The target is 5-keto-D-gluconate-5-reductase, a bacterial enzyme.

Target sequence: MLVNNAGIQRRHPFTEFPEQEWNDVIAVNQTAVFLVSQAVTRHMVERKAGKVINICSMQSELGRDTITPYAASKGAVKMLTRGMCVELARHNIQVNGIAPGYFKTEMTKALVEDEAFTAWLCKRTPAARWGDPQELIGAAVFLSSKASDFVNGHLLFVDGGMLVAV

Starting binder, a 65-residue minibinder: SIILKAFKRLFLGDKIKPGEPKEEDGIVIYNIKKMTLKEVKEAAEKSPDPDKIYIFTTLPGSIFQ

Computed backbone of the complex, before any changes:
């Protein structure tokens, strides 16, 4: 089984985005996923069995200020998920993604404590709260298990309803 | 189960140092944060065991929006 959970972020206005920081985001978030998946799925094809989970993002579907390279890379990972499904499903391989919304982590602590940002998040998200990282486990277990053998090429959004609301 | 343990380690668990894979209980975790694409490719090519769970990550807490 393979899990691709690589992700880095760089933030700049689009017209001022440093080329090197674009390259860094693409290398880690997109190119590394391709290289890892290509190498690992060769063995899955030989055995006619495998599951791949790609950690995607809300930015696989949505744009956001200052993070265009990240969004481009996560859009690409969505399409890698679909392309791999189309080519590898005949070998009994399932390739799916998890797209997390906003979760309380050590990395997001400053945003969780930012009253203005949290108020925006709660208004934007139908569930009106931050997610707990433990709430991602069920989605990951499902996509790793026999229960999802006919789920393929899908992005499972774990986002408190954010994607489907305006 | 090994699947549940793997995802608890990934989403809730301990730091993994960059460049040093950690293997425990059939779960192999690569922190690629300081790896070149060549090193990432080479690490992936050494990951053939179908009975293991291979995780390539930029820990800690790689859940970003």
């Amino acid at each position: 089984m393979l899990v691709n959970n690589a992700g880095i972020q760089r933030r700049h206005p689009f017209t001022e985005f440093p080329e090197q920081e674009w390259n860094d985001v693409i290398a880690v978030n997109q190119t590394a996923v391709f290289l890892v998946s290509q190498a690992v799925t060769r063995h899955m094809v030989e055995r006619k069995a495998g599951k791949v989970i790609n950690i995607c993002s809300m930015q696989s579907e949505l744009g956001r200020d200052t993070i265009t390279p990240y969004a481009a890379s996560k859009g690409a990972v969505k399409m890698l998920t679909r392309g791999m499904c189309v080519e590898l499903a005949r070998h009994n391989i399932q390739v799916n993604g998890i797209a997390p919304g906003y979760f309380k982590t050590e990395m997001t602590k400053a945003l969780v404590e930012d009253e203005a940002f949290t108020a925006w998040l709660c208004k934007r998200t139908p569930a009106a709260r931050w997610g707990d990282p433990q709430e991602l486990i069920g989605a990951a277990v499902f996509l790793s298990s026999k229960a999802s053998d006919f789920v393929n090429g899908h992005l499972l959004f774990v986002d408190g309803g954010m994607l489907v609301a305006v | 189960s090994i699947i549940l343990k793997a995802f608890k380690r990934l989403f809730l668990g301990d730091k993994i140092k960059p460049g040093e894979p950690k293997e425990e209980d059939g779960i192999v975790i690569y922190n690629i944060k300081k790896m070149t694409l060549k090193e990432v490719k080479e690490a992936a090519e050494k990951s053939p065991d179908p009975d293991k769970i291979y995780i390539f990550t930029t820990l800690p807490g790689s859940i970003f929006q």

Every structure and every binding outcome described here is computed; nothing has been measured.

Trial 1. Introduce Asp14Thr/Val40Ile/Gly61Ser into the starting design, which serves as the first reference, and what you get is essentially no predicted shift in binding. The reference therefore stays as it is; it is replaced only when a trial is predicted to do better. Positions 14 and 61 lie in binder loops and touch no target residue, before or after. Val40, on the binder's second helix, only grazes the target's Ala32 and Val36, while Ile40 settles against Ala32. One extra methyl group on an already hydrophobic side chain is a small change, which probably explains the small effect.

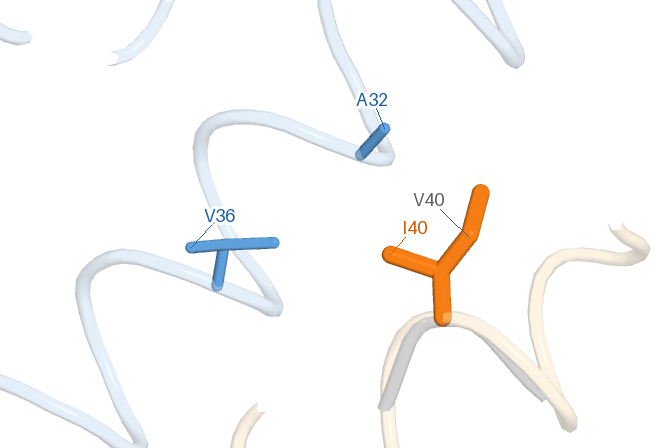
Close-up of Val40Ile, with the old side chain in gray, the new one in orange and the target's Ala32 and Val36 in blue. These views use one predicted model apiece and draw its polar contacts as dashes; the text counts only contacts that most of the models share.

Trial 2. Variant Ile55Asp/Ile63Leu/Phe64Trp on the binder; predicted affinity is greatly decreased relative to the reference, which stands. Ile55 sits on the binder's interface strand, against the target's Val3. Asp55 stays in the same place, but now sets a negative charge beside a hydrophobic side chain, a likely part of the problem. The loop changes also cost contacts: Leu63 loses Pro100 and Leu136, and Trp64 gives up Met107 for glancing touches on Ser57, Tyr70 and Thr105. With three changes at once, the blame can't be divided.

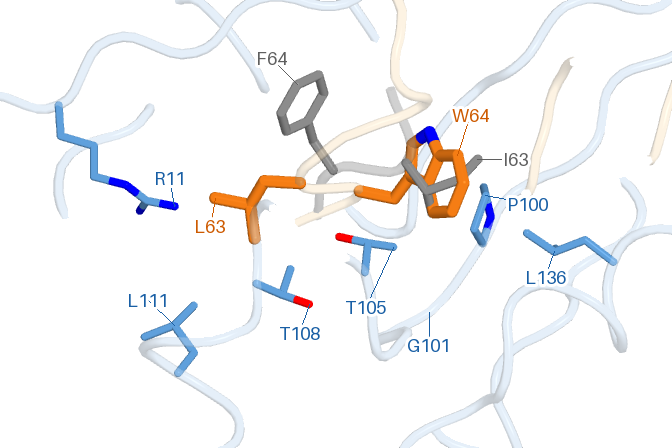
Close-up of Phe64Trp and Ile63Leu, with target residues including Pro100, Thr105 and Leu136.

Trial 3. Evaluated: Ile3Tyr/Leu12Ile/Lys41Arg. This binder is predicted to bind about as strongly as the reference, so nothing is carried forward. On the first helix, Tyr3 keeps Ser144 of the target but exchanges Val141 for Met1. Ile12 holds the same three target residues as Leu12 did: Pro133, Gln134 and Ile137. Arg41, on the second helix, touches Leu35 more lightly than Lys41. Leucine and isoleucine are equal in size and both hydrophobic, which fits the unchanged contacts at position 12.

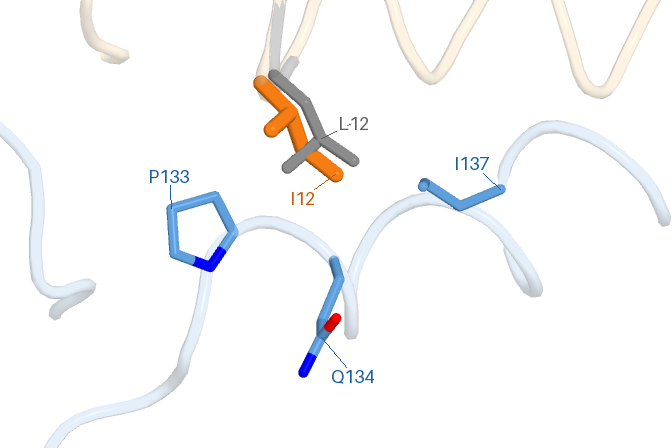
Close-up of Leu12Ile beside the target's Pro133, Gln134 and Ile137.

Trial 4. If Ile3Leu/Ala44Leu/Gly61Tyr is introduced, the predicted verdict for binding is a large impairment, and the reference is kept. Ala44 faces the target's Val36 from the second helix; Leu44 reaches Ala39 as well. Tyr61 finds Met107, where Gly61 touched nothing, and Leu3 keeps Ser144 but not Val141. Meanwhile the neighboring Ile63 loses both Pro100 and Leu136. More contact at the changed positions thus comes with a worse prediction. A plausible reason is that the larger side chains are accommodated only by disturbing the fit around them.

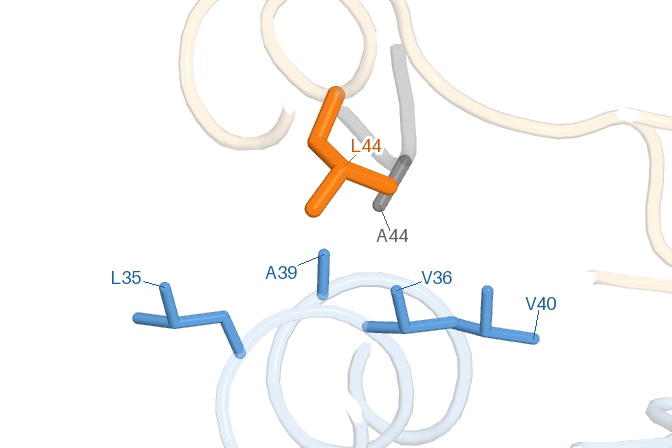
Close-up of Ala44Leu, with the target's Leu35, Val36, Ala39 and Val40.

Trial 5. Introduce Lys8Arg/Glu45Gln/Phe56His and what you get is a steep predicted decline in binding; the reference is unchanged. Phe56 is on the interface strand, its ring against the target's Leu2 and Val36 and its backbone hydrogen-bonded to Val3, Asn5 and Ala6. His56 keeps those backbone bonds and adds a hydrogen bond to Asn4, yet loses Leu2. Its more polar ring probably suits these hydrophobic surroundings less well. Positions 8 and 45 make only marginal contacts either way. A new salt bridge between the binder's Asp51 and the target's Arg47 does not rescue the design.

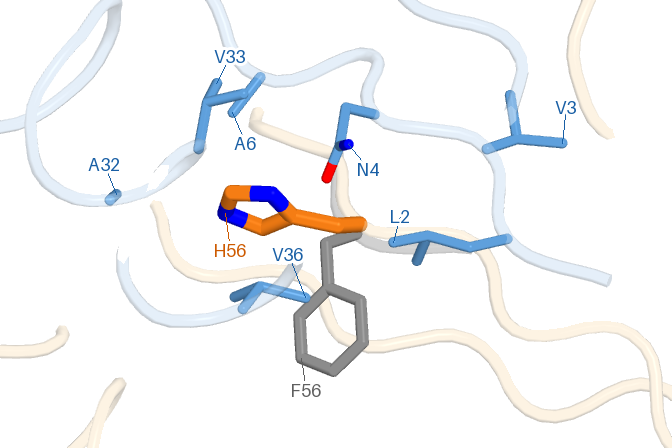
Close-up of Phe56His, with the target's Leu2, Asn4, Ala6, Ala32 and Val36 among the residues drawn.

Trial 6. Variant Leu4Val/Phe11Met/Phe56Leu on the binder; predicted affinity is decreased relative to the reference, which stays. Leu56 keeps the backbone bonds and rests on Ala6, Val33 and Val36, but it too loses Leu2. Leucine is hydrophobic but smaller than phenylalanine and has no ring, so it may fill this site less completely. On the first helix, Met11 trades Leu136 for Pro133, Val4 makes firmer contact with Ile137, and the unchanged Leu12 loses Pro133 and Gln134. Any of these shifts could contribute.

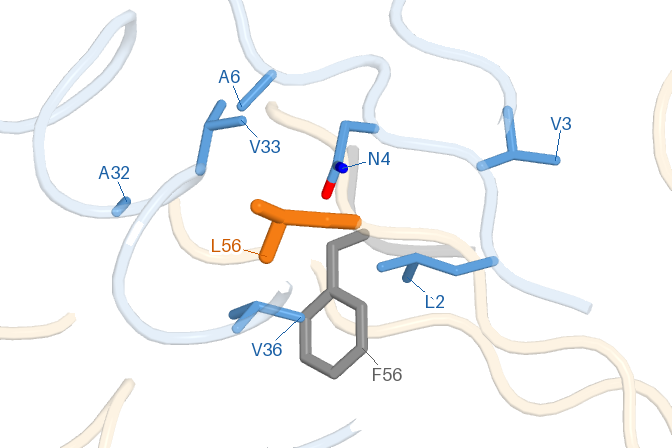
Close-up of Phe56Leu, with the target's Leu2, Ala6, Val33 and Val36 among the residues drawn.

Trial 7. Evaluated: Glu20Ile/Ile53Val/Ile63Leu. This binder is predicted to bind about as strongly as the reference, and the reference remains. Position 20 is away from the target. Val53, on the interface strand, stays against Met1 just as Ile53 did. Leu63 keeps Pro100 and Leu136 and adds Thr105, unlike in trial 2, where the same change lost its contacts. At both interface positions one hydrophobic side chain replaces another of similar size, which probably explains the even result.

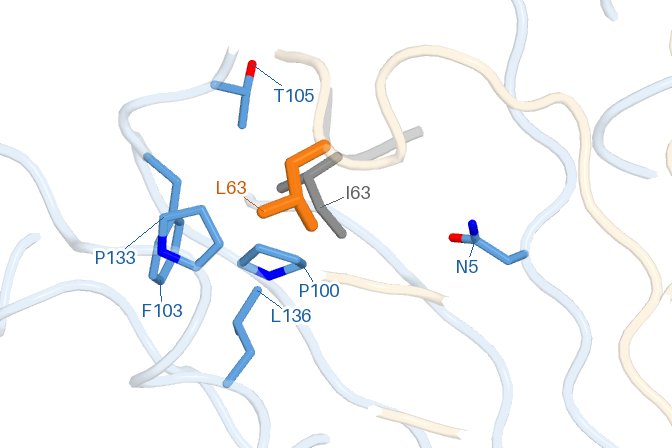
Close-up of Ile63Leu, with the target's Pro100, Thr105 and Leu136 among the residues drawn.

Trial 8. If Phe7Leu/Leu37Tyr/Tyr54Val is introduced, the predicted verdict for binding is a large impairment, so the reference stands. Phe7, on the first helix, spans the target's Met1, Val3 and Ala140. Leu7 keeps Ala140 and gains Ile137, but loses the other two; the smaller side chain probably cannot cover the same surface. On the second helix, Tyr37 retains only Leu35 from a set that also included Ala27, Thr31 and Ala32. Val54 leaves the backbone hydrogen bonds to Met1 and Val3 intact.

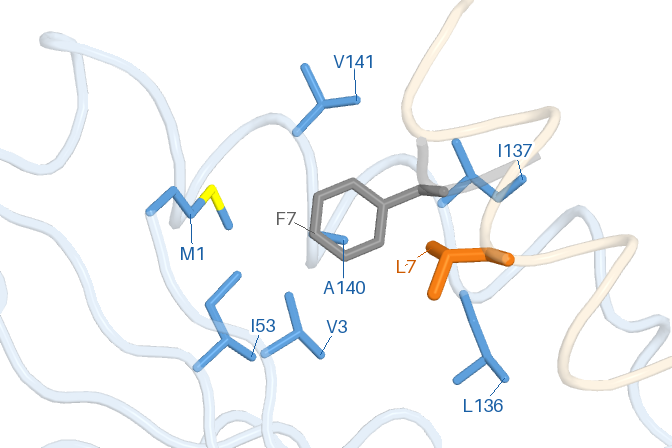
Close-up of Phe7Leu, with the target's Met1, Val3, Ile137 and Ala140 among the residues drawn.

Trial 9. Introduce Ser47Thr/Tyr54Leu/Thr58Met and what you get is a predicted decline in binding; the reference is retained. Thr58, in a loop after the interface strand, touches the target's Ala6 and hydrogen-bonds through its side chain to the backbone of Gly7. Met58 spreads over Ala6, Ile8 and Val28, but has no hydroxyl group with which to replace that bond, a possible cause of the loss. Leu54 gains Val40 and keeps its backbone bonds, while Thr47 still brushes His43.

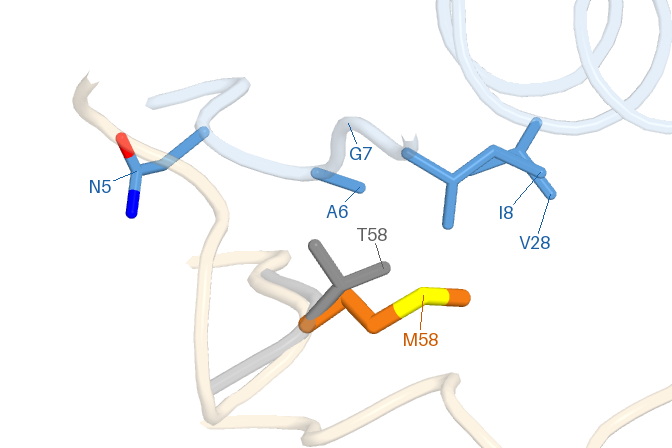
Close-up of Thr58Met, with the target's Ala6, Gly7, Ile8 and Val28 among the residues drawn.

Trial 10. Variant Leu12Ile/Leu37Trp/Ile53Leu on the binder; predicted affinity is decreased relative to the reference, which is kept. Trp37 holds Ala27, Ala32 and Leu35 but loses Thr31, perhaps because its bulk fits less neatly between them. Ile12 now loses Pro133, Gln134 and Ile137 altogether. The same change kept all three in trial 3, so its contacts seem to depend on the rest of the design. Leu53 remains against Met1, though Phe7 no longer reaches that residue.

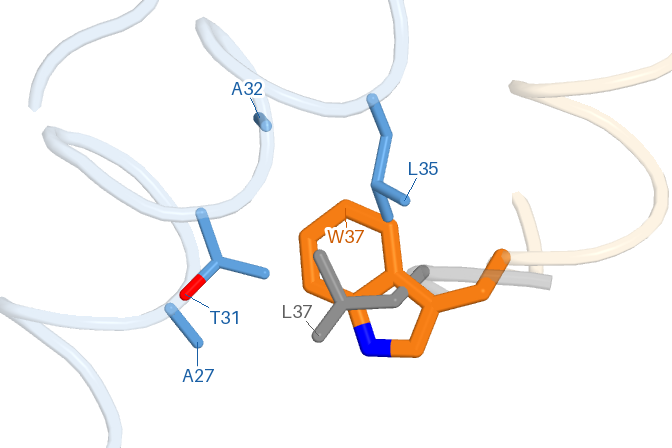
Close-up of Leu37Trp among the target's Ala27, Thr31, Ala32 and Leu35.

Trial 11. Evaluated: Ile3Val/Leu4Thr/Leu37Tyr. This binder is predicted to bind about as strongly as the reference, which does not change. Val3 keeps both Val141 and Ser144, and Thr4 grazes Ile137 and Val141 as Leu4 did. Tyr37 holds Ala27, Thr31 and Leu35, losing only Ala32; its largely hydrophobic ring can probably stand in for leucine here. That makes Tyr37 alone an unlikely explanation for the large loss in trial 8.

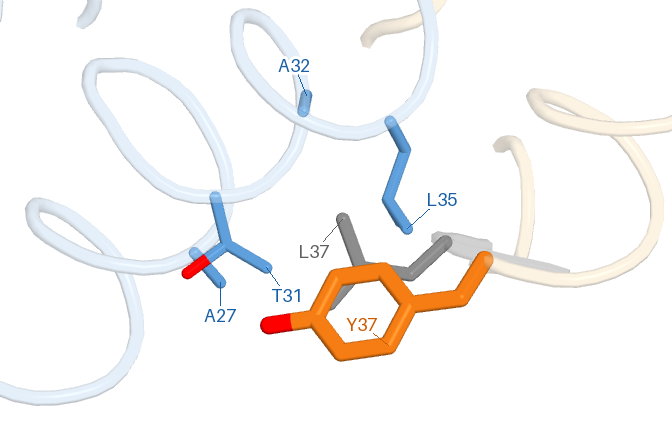
Close-up of Leu37Tyr among the target's Ala27, Thr31, Ala32 and Leu35.

Trial 12. If Asp51Asn/Tyr54Asn/Ile55Leu is introduced, the predicted verdict for binding is impairment, and the reference holds. The changed residues lose nothing listed: Asn51 gains a hydrogen bond to the target's Arg47, Asn54 adds one from its side chain to the backbone of Met1, and Leu55 stays on Val3. The losses fall nearby, where Phe56 gives up its backbone bond with Ala6, Thr57 its packing on Asn5, and Ile63 its contact with Leu136. One possible reason is that asparagine is generally less at home in a strand than tyrosine.

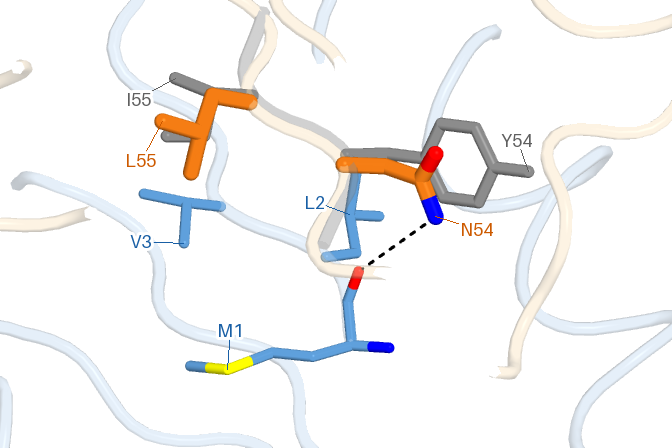
Close-up of Tyr54Asn and Ile55Leu, with the target's Met1, Leu2 and Val3.

Trial 13. Introduce Leu10Tyr/Phe56Pro/Phe64His and what you get is a steep predicted decline in binding; the reference stays in place. Pro56 keeps a backbone bond only with Asn5, losing those with Val3 and Ala6, and its side chain no longer meets Val36. Proline lacks the backbone N–H that strand pairing relies on, a likely source of damage. Tyr10 replaces packing on Asn5 with a hydrogen bond to it. His64 leaves Met107 and gains several polar contacts, including hydrogen bonds to Gly7 and Tyr70, but these do not compensate.

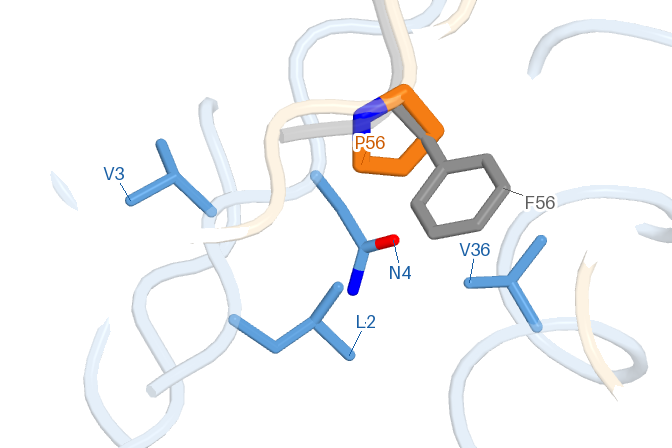
Close-up of Phe56Pro, with the target's Leu2, Val3, Asn4 and Val36.

Trial 14. Variant Ile3Pro/Gly13Asn/Pro48Asn on the binder; predicted affinity is increased relative to the reference. All three changes are carried forward, and this design becomes the new reference. Pro3 only grazes Val141 and Ser144, which Ile3 held more firmly. Asn13 is in a loop clear of the target, and Asn48 stays against His43, as Pro48 did. Elsewhere on the first helix, Phe7 gains Val141 and Ser144, and Phe11 gains Ala140. Those gains may help, but the contacts do not show which change is responsible.

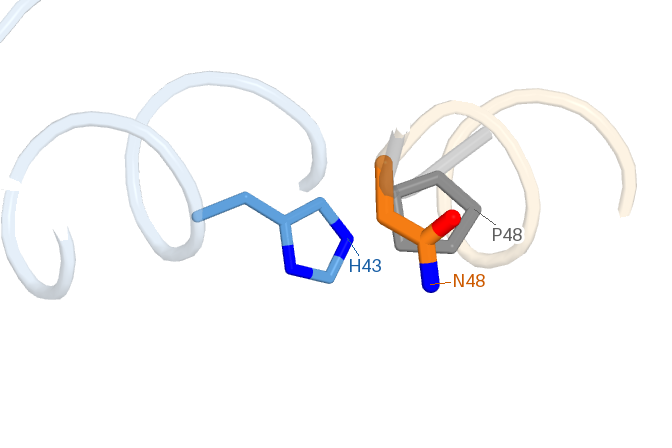
Close-up of Pro48Asn beside the target's His43.

Trial 15. Evaluated: Ile2Lys/Lys15Asp/Pro21Val. This binder is predicted to bind more strongly than the reference; all three changes are carried forward, joining those from trial 14. None of the three positions touches the target, before or after. The benefit, if real, may therefore come through the binder's own fold: Val21 lies in a strand, where valine is generally more comfortable than proline. Contacts elsewhere shift both ways, with Leu4 gaining Val141 and Phe7 losing Ser144. No single change can be credited.

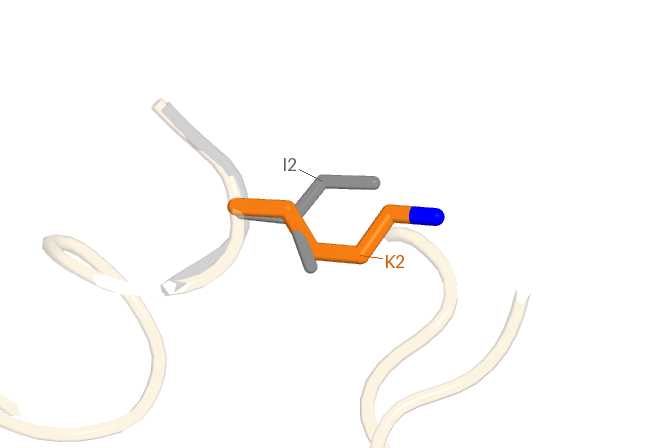
Close-up of Ile2Lys, with no target residue close enough to be drawn.

Trial 16. If Leu12Phe/Ala44Ile/Phe64Leu is introduced, the predicted verdict for binding is a large impairment, leaving the trial 15 design as the reference. Phe12 still meets Pro133, Gln134 and Ile137, and Ile44 adds Ala39 to Val36. Leu64, in the C-terminal loop, exchanges Thr105 and Met107 for Phe103; without an aromatic ring it may cover less of this surface. Backbone hydrogen bonds from Glu45 to His43 and from Asn48 to Arg47 also disappear.

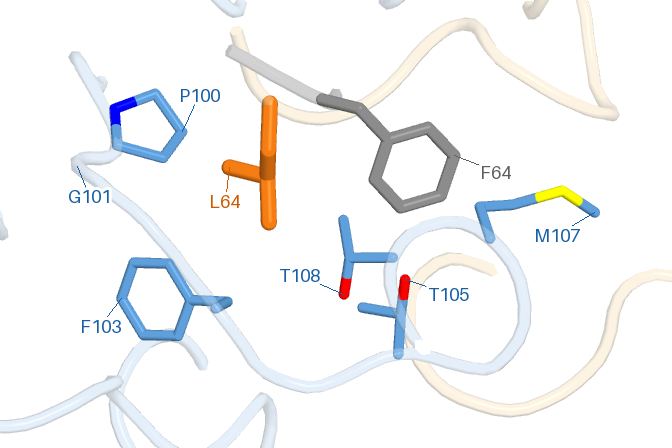
Close-up of Phe64Leu, with the target's Phe103, Thr105 and Met107 among the residues drawn.

Trial 17. Introduce Phe56Asn/Ile63Leu/Phe64Met and what you get is a predicted decline in binding; the reference is unchanged. Asn56 hydrogen-bonds to Asn4 and still touches Val36, but loses Leu2 and the backbone bond with Ala6. As with His56, a polar side chain probably sits poorly among hydrophobic neighbors. Leu63 rests on Thr105 and Leu136. Met64 keeps Met107, loses Thr105 and gains a backbone bond to Tyr70. On the first helix, Phe11 also loses Ile137 and Ala140.

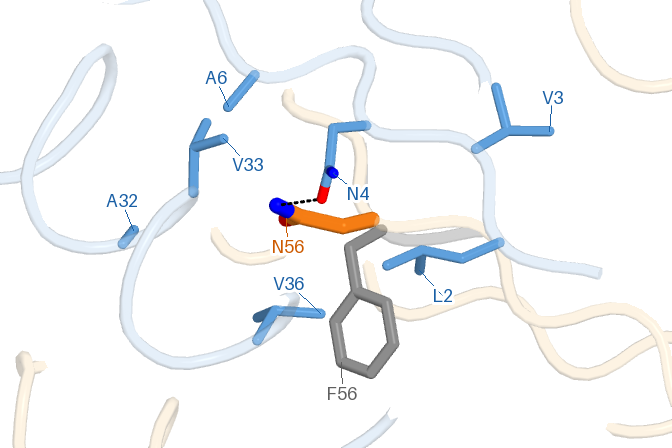
Close-up of Phe56Asn, with the target's Leu2, Asn4, Ala6 and Val36 among the residues drawn.

Trial 18. Variant Leu12Met/Ala44Glu/Ser62Thr on the binder; predicted affinity is greatly decreased relative to the reference, which is kept. Glu44 touches Leu35, Val36 and Ala39 and hydrogen-bonds to the backbone of Val36, but it brings a charge to a largely hydrophobic patch, a probable handicap. Met12 keeps only Gln134. Ser62 had hydrogen bonds to both the side chain and the backbone of Asn5; Thr62 loses them and turns to Thr105.

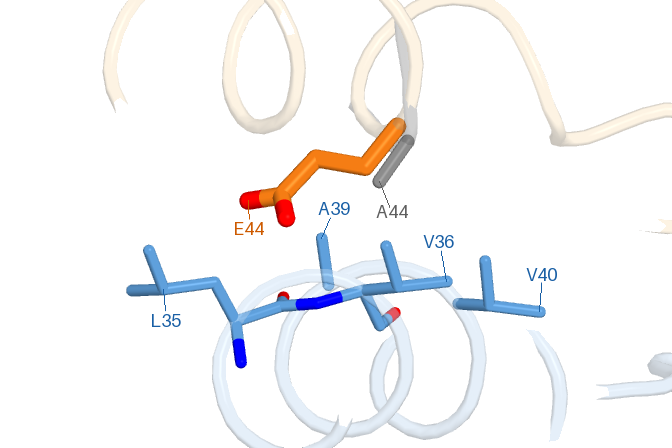
Close-up of Ala44Glu, with the target's Leu35, Val36, Ala39 and Val40.

The overall best is the design from trial 15, carrying Ile2Lys, Ile3Pro, Gly13Asn, Lys15Asp, Pro21Val and Pro48Asn. It is predicted to bind far more strongly than the starting design.

Final binder: SKPLKAFKRLFLNDDIKPGEVKEEDGIVIYNIKKMTLKEVKEAAEKSNDPDKIYIFTTLPGSIFQ

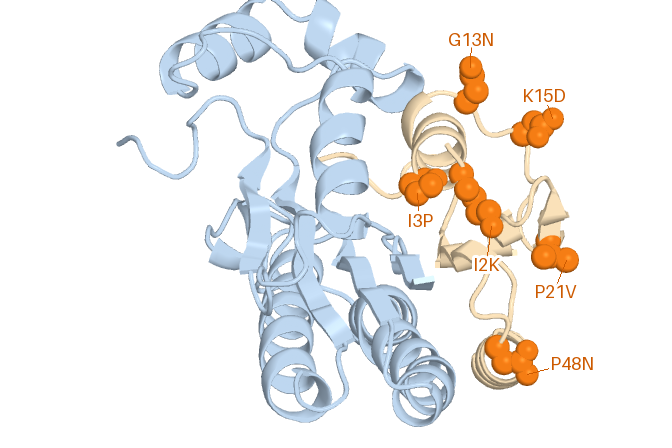
The whole final complex, with the target in pale blue, the binder in pale orange and the side chains that differ from the start as orange spheres.

What does this target want from a binder? The predictions favor a hydrophobic interface built on an intact strand. Residues 52 to 56 pair with the target's first strand through backbone hydrogen bonds, and Phe56 fills the space by Leu2 and Val36. Histidine, leucine, proline and asparagine all came with losses there, so phenylalanine is the favored choice, although other changes always accompanied them. Tyr54 is also best left alone: valine, leucine and asparagine accompanied losses even with its backbone bonds intact, which the contacts do not explain. Isoleucine is favored at 55, while 53 appears to accept valine.

On the first helix, Phe7 and Leu12 are worth keeping; isoleucine at 12 gave mixed results, and phenylalanine and methionine appeared only in much weaker designs. On the second helix, position 44 favors small alanine, since leucine, isoleucine and glutamate all came with large losses. Position 37 wants a hydrophobic side chain, and tyrosine can serve. In the loops, the predictions favor Phe64 over the four replacements tried, and Thr58 and Ser62 for their hydrogen bonds near Asn5 and Gly7.

What to avoid is charge against the hydrophobic patches, extra bulk at 44 and proline within the pairing strand. New contacts alone are a poor guide, as several weaker designs gained them. Positions away from the target deserve attention too: the two improvements came from sets of changes at the edge of the interface or outside it, though which members matter remains open.